The binder covered a largely helical surface on an Hpt domain-containing protein from Acetobacteraceae. Phenylalanine, leucine and valine side chains formed a hydrophobic patch there, bordered by polar and charged residues from the helices and nearby loops. The binder, a 66-residue miniprotein, met this surface with its second and third helices.

Target sequence: MYDRSQGANSPVFQPGREPSAMPNDQAFLATRHGPVLAGLCADELRERHPRIQAAAAAGDFRGLQAEAHALRGVAANFGLGVLAEDLLALETAARQSDADRLRSLLGRLPDEVAKALTALGQNKP

Starting binder sequence: STRKGRQLRRRVEAFAATSGEEGREALLAFEAFMARIRKNASGPDADEDEDTGLAIFEKLLDRLEQ

Here is the predicted structure of the unmutated complex.
């Protein structure tokens, strides 16, 4: 069961405090060229996420580690803190050969990428 | 800052000096983005993360200069 929370009495979405993005973390989006820059980030997410899944499916844990490391840097640069934390955990689990943790993290990754795309204003396919 | 970062800053400043509102907005975007990168830059990955972000910003600048 790959569940971060959300039991019957799951924590309520906390208005007023969003840990995935701080105003200062994504101030570049308010600039005139920010949306284009966010689109370029979204291109990286859409390109690299499948590479992570493919490396995992192939049992290529070195490649998985390398791709997770690269995408973590992209996520960190664009203020996608939750995604960056998840990718760091994925990189660490791959380095440690922690198969159960890898499976859990890989299962959550598509949803976390989708949330990141939404946070960038880039959820259009 | 890295060598690539200093080179890209010079490109952005040159573009800003010659391209009016488009150029001023590109410099604002660069400064905001670099502030983001530097705020989180720590540990052994800091230079690598900066270069990764700079490569993406360079794609933006390439589009603006066309």
């Amino acid at each position: 069961m790959y569940d971060r929370s959300q039991g019957a009495n799951s924590p309520v979405f906390q208005p007023g405090r969003e840990p995935s993005a701080m105003p200062n973390d994504q101030a570049f989006l308010a600039t005139r060229h920010g949306p284009v820059l966010a689109g370029l980030c979204a291109d990286e997410l859409r390109e690299r996420h499948p590479r992570i899944q493919a490396a995992a499916a192939a049992g290529d844990f070195r490649g998985l580690q390398a791709e997770a490391h690269a995408l973590r840097g992209v996520a960190a640069n664009f203020g996608l803190g939750v995604l960056a934390e998840d990718l760091l955990a994925l990189e660490t689990a791959a380095r440690q050969s922690d198969a159960d943790r890898l499976r859990s993290l890989l299962g959550r990754l598509p949803d976390e990428v989708a949330k990141a795309l939404t946070a960038l204003g880039q959820n259009k396919p | 800052s890295t060598r690539k970062g200093r080179q890209l800053r010079r490109r952005v400043e040159a573009f800003a000096a010659t391209s009016g509102e488009e150029g001023r907005e590109a410099l604002l975007a660069f400064e905001a983005f670099m502030a983001r990168i530097r705020k989180n830059a720590s540990g052994p990955d800091a230079d690598e993360d900066e270069d990764t972000g700079l490569a993406i910003f360079e794609k933006l600048l390439d589009r603006l200069e066309q």

All structures and effects on binding described here were computed, not measured, with each outcome reflecting how a predicted interface was judged. Every variant was built on and compared with the best design so far, called the reference, beginning with the starting binder. Target residues are always identified as such, and all others belong to the binder.

## Variant 1: positions 25 and 45

Glu25→Pro + Asp45→Asn likely left complex formation about the same. In helix 2, Pro25 still rested against target Arg32 but lost glutamate's hydrogen bond to that residue's backbone. In helix 3, the neutral Asn45 gave up a salt bridge to target Arg72, while Arg63 gained one to target Asp43. The lost bonds may have mattered little or been offset. The starting binder remained the reference.

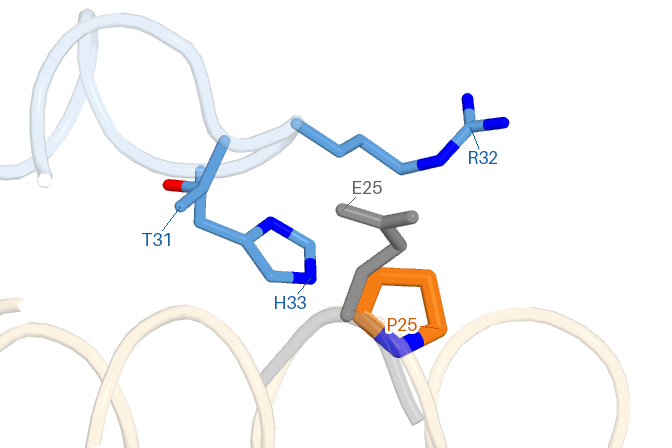
Glu25→Pro near target Thr31, Arg32 and His33, with the old side chain in gray, the new one in orange and target residues in blue. These views use one predicted model apiece and draw its polar contacts as dashes; only those that persist from model to model count as bonds in the text.

## Variant 2: positions 22 and 60

What Glu22→Leu + Leu60→Glu produced was far weaker predicted binding. Leu60 in helix 3 had nestled against target His33, Val36 and Leu37, whereas Glu60 reached only target Leu40. Position 22 in helix 2 lost its backbone hydrogen bond to target His33. A carboxylate among hydrophobic residues sheds water without gaining a partner, a plausible cost here, although neither edit was tested alone. Both were dropped.

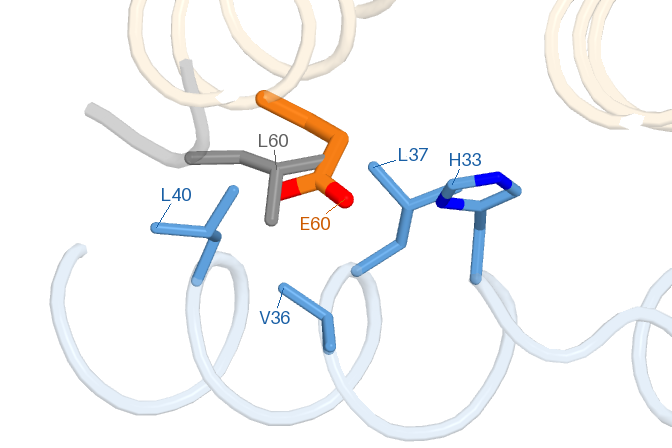
Leu60→Glu beside target His33, Val36, Leu37 and Leu40.

## Variant 3: position 25

Against the reference, Glu25→Asp was predicted to be about equivalent. The shorter acid stayed against target Arg32, exchanging the hydrogen bond to its backbone for a salt bridge. One polar interaction apparently stood in for another, and Glu25 was retained.

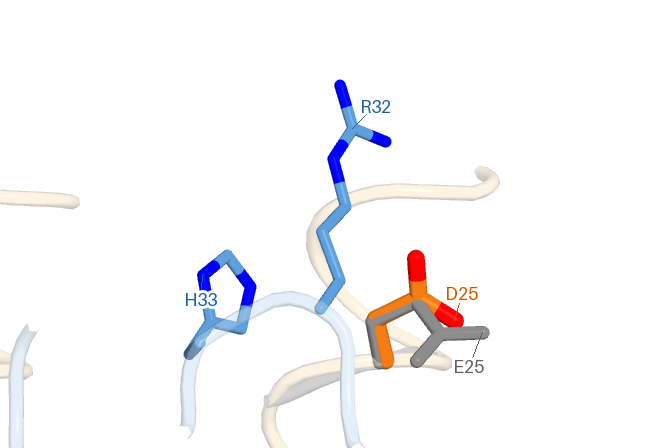
Glu25→Asp near target Arg32 and His33, with the old binder overlaid on the new pose.

## Variant 4: position 33

Phe33→Asp likely disfavored complex formation. From helix 2, the phenyl ring had lain among target Phe28, Leu37, Asn77 and Phe78, but aspartate only grazed target Leu37. Arg36 also lost its salt bridge to target Asp25. A small, charged side chain probably could not fill this mostly nonpolar site, and Phe33 stayed.

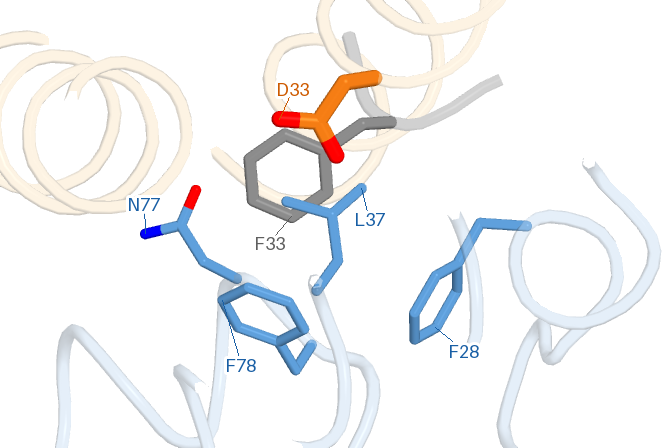
Phe33→Asp among target Phe28, Leu37, Asn77 and Phe78.

## Variant 5: position 56

What Ile56→Trp yielded was much weaker computed binding. Ile56 in helix 3 had fitted against target Leu40, Val74 and Phe78. The variant could not be placed reliably on the target, so its contacts were unknown. The indole may simply have been too bulky for a space that suited isoleucine. The reference was unchanged.

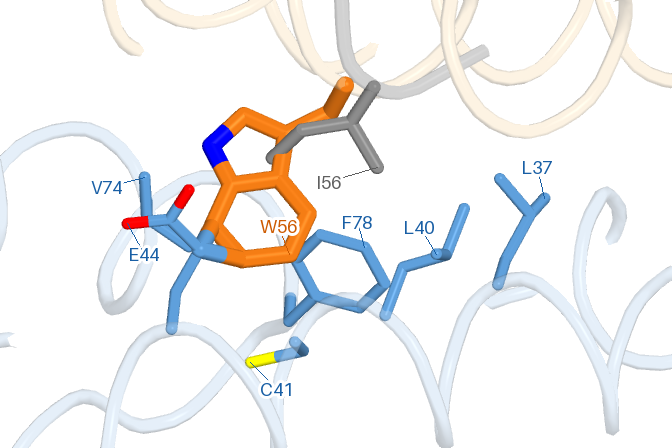
Ile56→Trp with target Leu37, Leu40, Glu44, Val74 and Phe78.

## Variant 6: position 32

Compared with the reference, Ala32→Leu was predicted to bind better. Alanine in helix 2 had touched only target Phe28, while leucine extended to target Ala27 as well. Nearby contacts rearranged: Leu28 met target Thr31 and Asn40 hydrogen-bonded to the backbone of target Ala76, though Phe33 left target Leu37. The longer side chain probably covered nonpolar surface that alanine had left open. This variant became the reference.

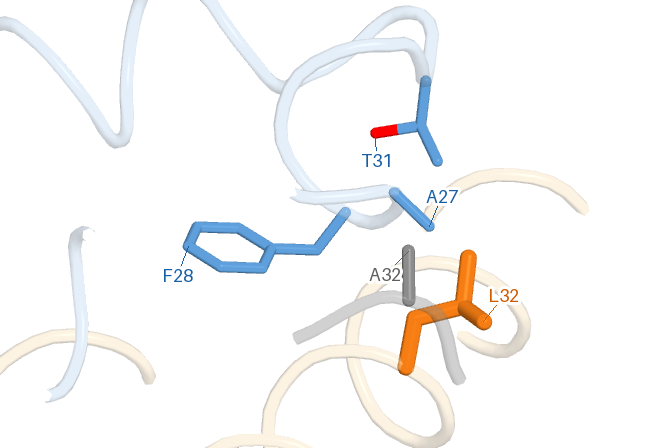
Ala32→Leu beside target Ala27, Phe28 and Thr31.

## Variant 7: position 53

Gly53→Gln likely favored complex formation. Glycine in helix 3 had scarcely reached target Asn77. Glutamine lay against target Val74 and Asn77 and hydrogen-bonded to the latter. Meanwhile, Asp49 settled against target His69 and lost its salt bridge to target Arg72. Glutamine plausibly filled a gap while supplying an amide partner, and it also generally suits a helix better than glycine. Gln53 joined Leu32 in the reference.

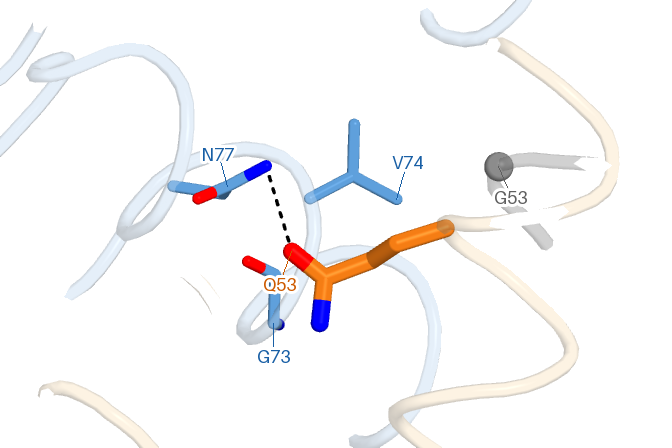
Gly53→Gln near target Gly73, Val74 and Asn77.

## Variant 8: positions 32 and 36

What Leu32→Ile + Arg36→Lys gave was weaker predicted binding. Ile32 kept leucine's partners, target Ala27 and Phe28. A helical turn away, Lys36 formed a salt bridge to target Asp25 but lacked arginine's contacts with target Gln26 and Phe28 and its hydrogen bond to the backbone of target Asn77. This comparison could not apportion the loss, and neither edit was kept.

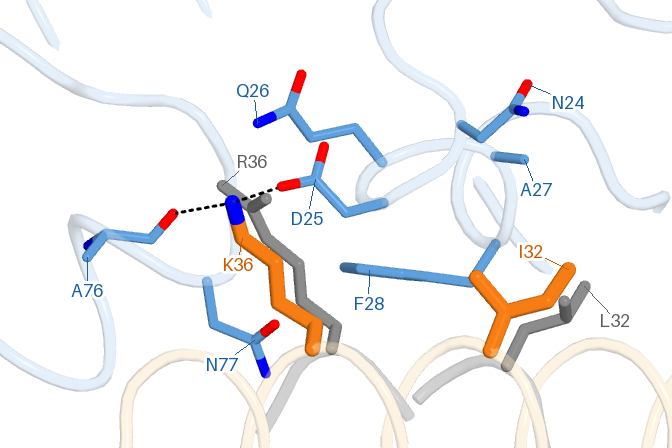
Leu32→Ile + Arg36→Lys with target Asp25, Gln26, Ala27, Phe28, Ala76 and Asn77.

## Variant 9: position 32

Set against the reference, Leu32→Ile alone was computed to bind worse, so a loss did not require the lysine. Both isomers touched target Ala27 and Phe28, leaving the result unexplained by contacts. Isoleucine branches closer to the backbone, which may have impaired its fit or the helix itself. Leu32 stayed.

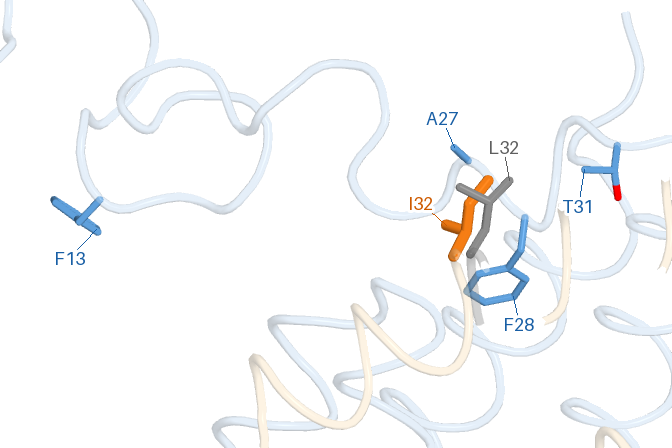
Leu32→Ile near target Phe13, Ala27, Phe28 and Thr31.

## Variant 10: position 33

Phe33→Tyr likely made little difference to complex formation. Either ring sat against target Phe28 and Phe78, and the hydroxyl found no new partner. Together with the aspartate result, this suggested that the ring was the useful feature. Phe33 was retained.

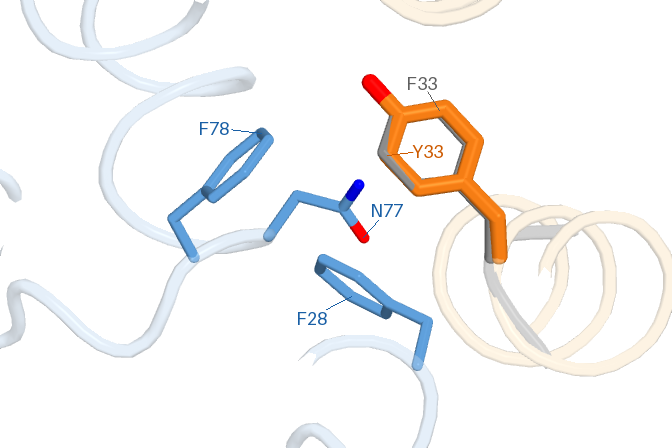
Phe33→Tyr beside target Phe28, Asn77 and Phe78.

## Variant 11: position 32

What Leu32→Val produced was far weaker modelled binding. Valine still met target Ala27 and Phe28, but Ala29 lost touch with target Thr31, and Arg36 with target Gln26. Valine combines isoleucine's early branch with a shorter reach, which could explain the larger penalty. The reference kept leucine.

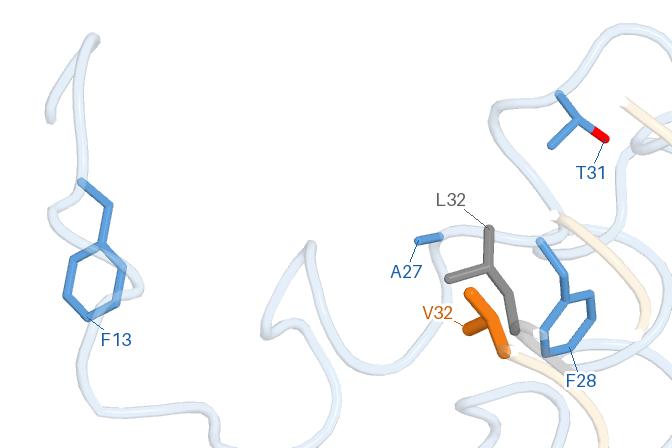
Leu32→Val near target Phe13, Ala27, Phe28 and Thr31.

## Variant 12: positions 36 and 41

Relative to the reference, Arg36→Ser + Ala41→Phe was predicted to bind better. Ser36 gave up arginine's reach to target Asp25, Gln26 and Ala76, yet still touched target Phe28 and hydrogen-bonded to target Asn77. In the loop between helices 2 and 3, Ala41 had made no lasting contact, whereas Phe41 lay over target Gly73 and Asn77. Glycine leaves room on a helix for a flat ring, which may have helped, but neither edit could be credited separately. Both entered the reference.

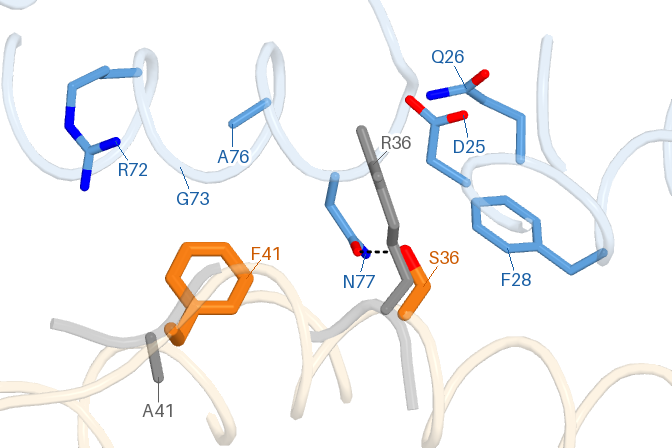
Arg36→Ser + Ala41→Phe with target Asp25, Gln26, Phe28, Gly73, Ala76 and Asn77.

## Variant 13: position 52

Thr52→Ser likely left complex formation essentially unaffected. Threonine in helix 3 had only brushed target Arg48 and Val74, and serine had no consistent partner. Asp49 and Gln53 lost their packing against target His69 and Val74, respectively, without evident cost. Position 52 seemed peripheral, and threonine remained.

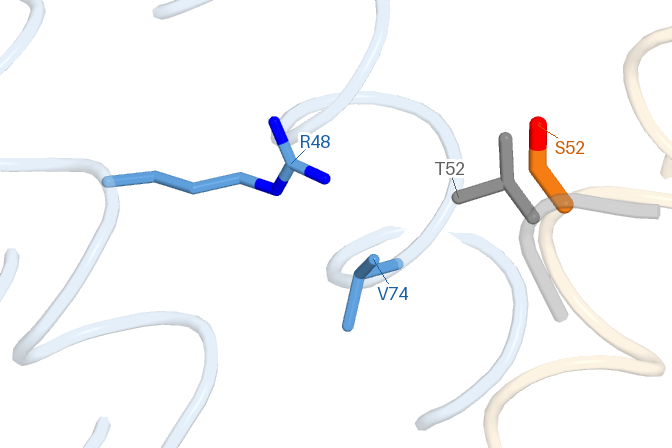
Thr52→Ser near target Arg48 and Val74.

## Variant 14: positions 22 and 25

What Glu22→Ile + Glu25→Thr brought was much weaker predicted binding. The glutamate residues had hydrogen-bonded with target His33 and Arg32, respectively, but both replacements merely leaned on target His33. The binder shifted, moving Leu28 and Ala29 from target Thr31 to target Phe28. Lost polar anchoring, or β-branched residues in helix 2, may have unsettled the fit. Both edits were discarded.

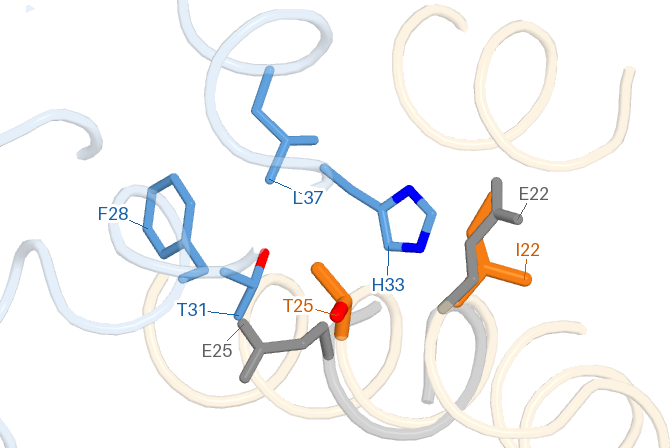
Glu22→Ile + Glu25→Thr near target Phe28, Thr31, His33 and Leu37, with the old binder overlaid on the new pose.

## Variant 15: position 21

Beside the reference, Glu21→His came out about equal in computed binding. Glutamate in helix 2 had hardly touched target Arg32, while histidine rested against it. This added contact at the rim apparently contributed little, and the edit was not carried forward.

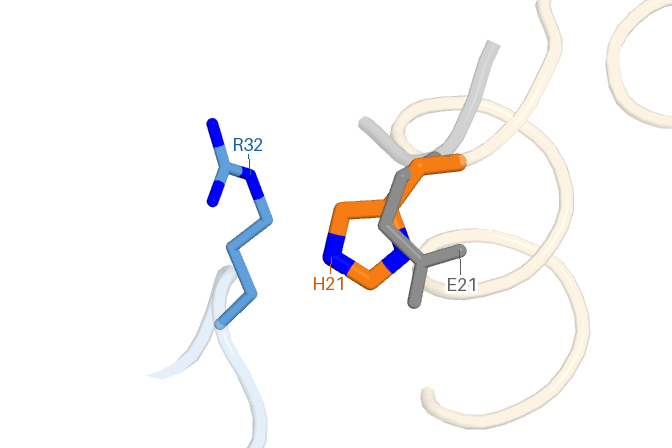
Glu21→His beside target Arg32.

## Variant 16: positions 45 and 57

Asp45→Gly + Phe57→Gln likely disfavored complex formation strongly. In the reference, Asp45 only skimmed target His69, while Phe57 pressed against target Leu37. No dependable binding arrangement emerged for the variant. Losing the hydrophobic ring was a plausible cause, though glycine might also have loosened helix 3. The reference stood.

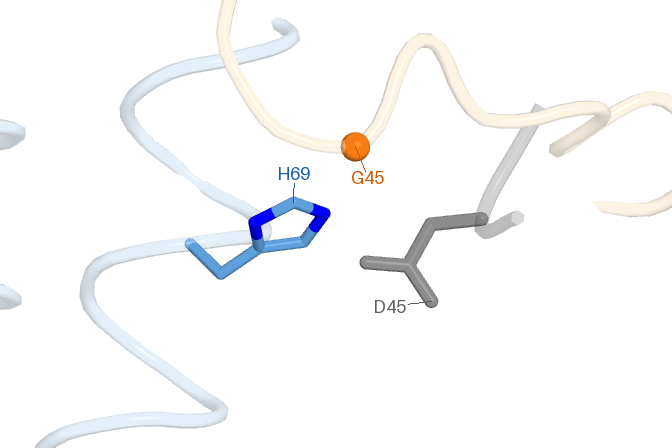
Asp45→Gly near target His69, with the variant overlaid on the earlier design's pose.

## Variant 17: position 25

What Glu25→Tyr gave was essentially unaltered predicted binding. Tyrosine lay against target Arg32 without the hydrogen bond to its backbone, and Asp49 and Gln53 lost some packing. Proline, aspartate and tyrosine had all preserved contact with target Arg32, suggesting that position 25 tolerated varied chemistry while that contact held. Glu25 stayed.

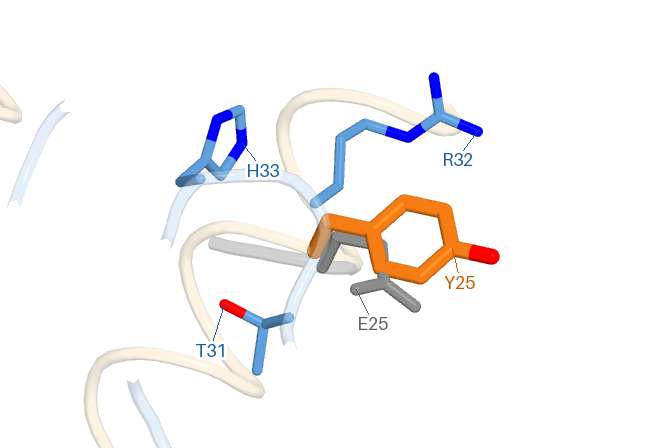
Glu25→Tyr near target Thr31, Arg32 and His33.

## Variant 18: positions 32 and 53

Against the reference, Leu32→Phe + Gln53→His was predicted to bind far worse. Phe32 added target Thr31 to leucine's partners. His53 traded the hydrogen bond to target Asn77 for bonds to the backbone of target Gly73 and Val74. Phe41 lost its packing against target Asn77, as did Asp49 against target His69. Despite their new contacts, either rigid ring may have disturbed the surrounding fit. Neither edit was kept.

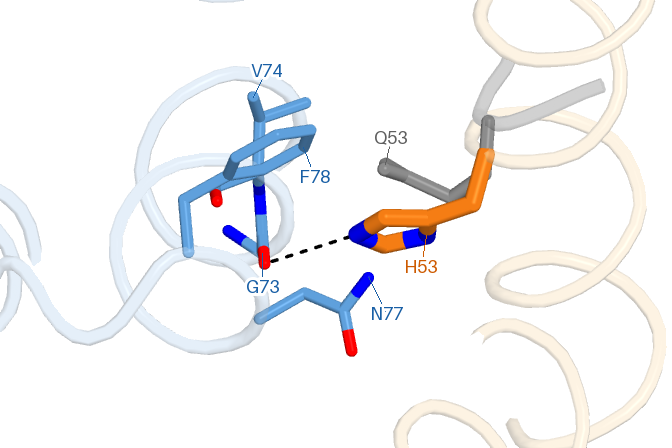
Gln53→His among target Gly73, Val74, Asn77 and Phe78.

## The resulting design

The best design was variant 12, carrying Ala32→Leu + Arg36→Ser + Ala41→Phe + Gly53→Gln relative to the start. It was predicted to bind far better than the starting binder, with a confidently modelled interface.

Final binder sequence: STRKGRQLRRRVEAFAATSGEEGREALLAFELFMASIRKNFSGPDADEDEDTQLAIFEKLLDRLEQ

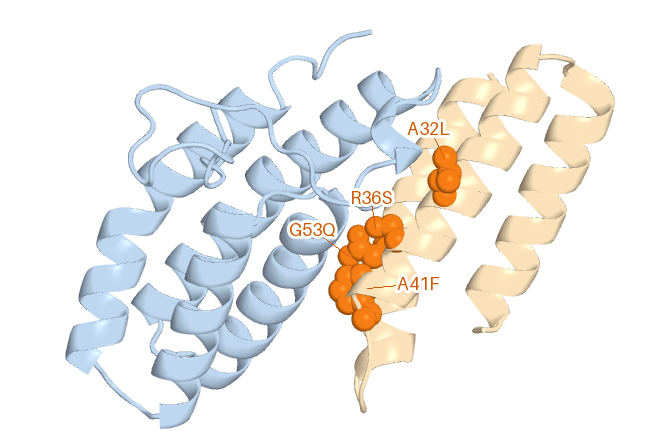
The whole final complex, with the target in pale blue, the binder in pale orange and side chains that differ from the start as orange spheres.

## What the target wanted

The predictions favored a closely fitted hydrophobic center. On helix 2, that meant leucine at 32 against target Ala27 and Phe28, and phenylalanine or tyrosine at 33 against target Phe28 and Phe78. On helix 3, Ile56 met target Val74 and Phe78, while Phe57 and Leu60 covered the region around target Leu37.

Around target Asn77, they favored hydrogen-bonding glutamine at 53, along with the combination of small, polar Ser36 and aromatic Phe41. At the rim, the best design held salt bridges from Lys59 to target Glu44 and from Arg63 to target Asp43, though neither position was edited. Positions 21, 25 and 52 accepted substitutions without predicted gain.

The predictions argued against aspartate at 33, tryptophan at 56 and β-branched residues at 32. With less certainty, because the edits came in pairs, they also argued against polar replacements at 57 and 60, rings at both 32 and 53, and β-branched residues at both 22 and 25. Overall, they favored side chains whose shape matched the hydrophobic patch, with polar partners along its edge.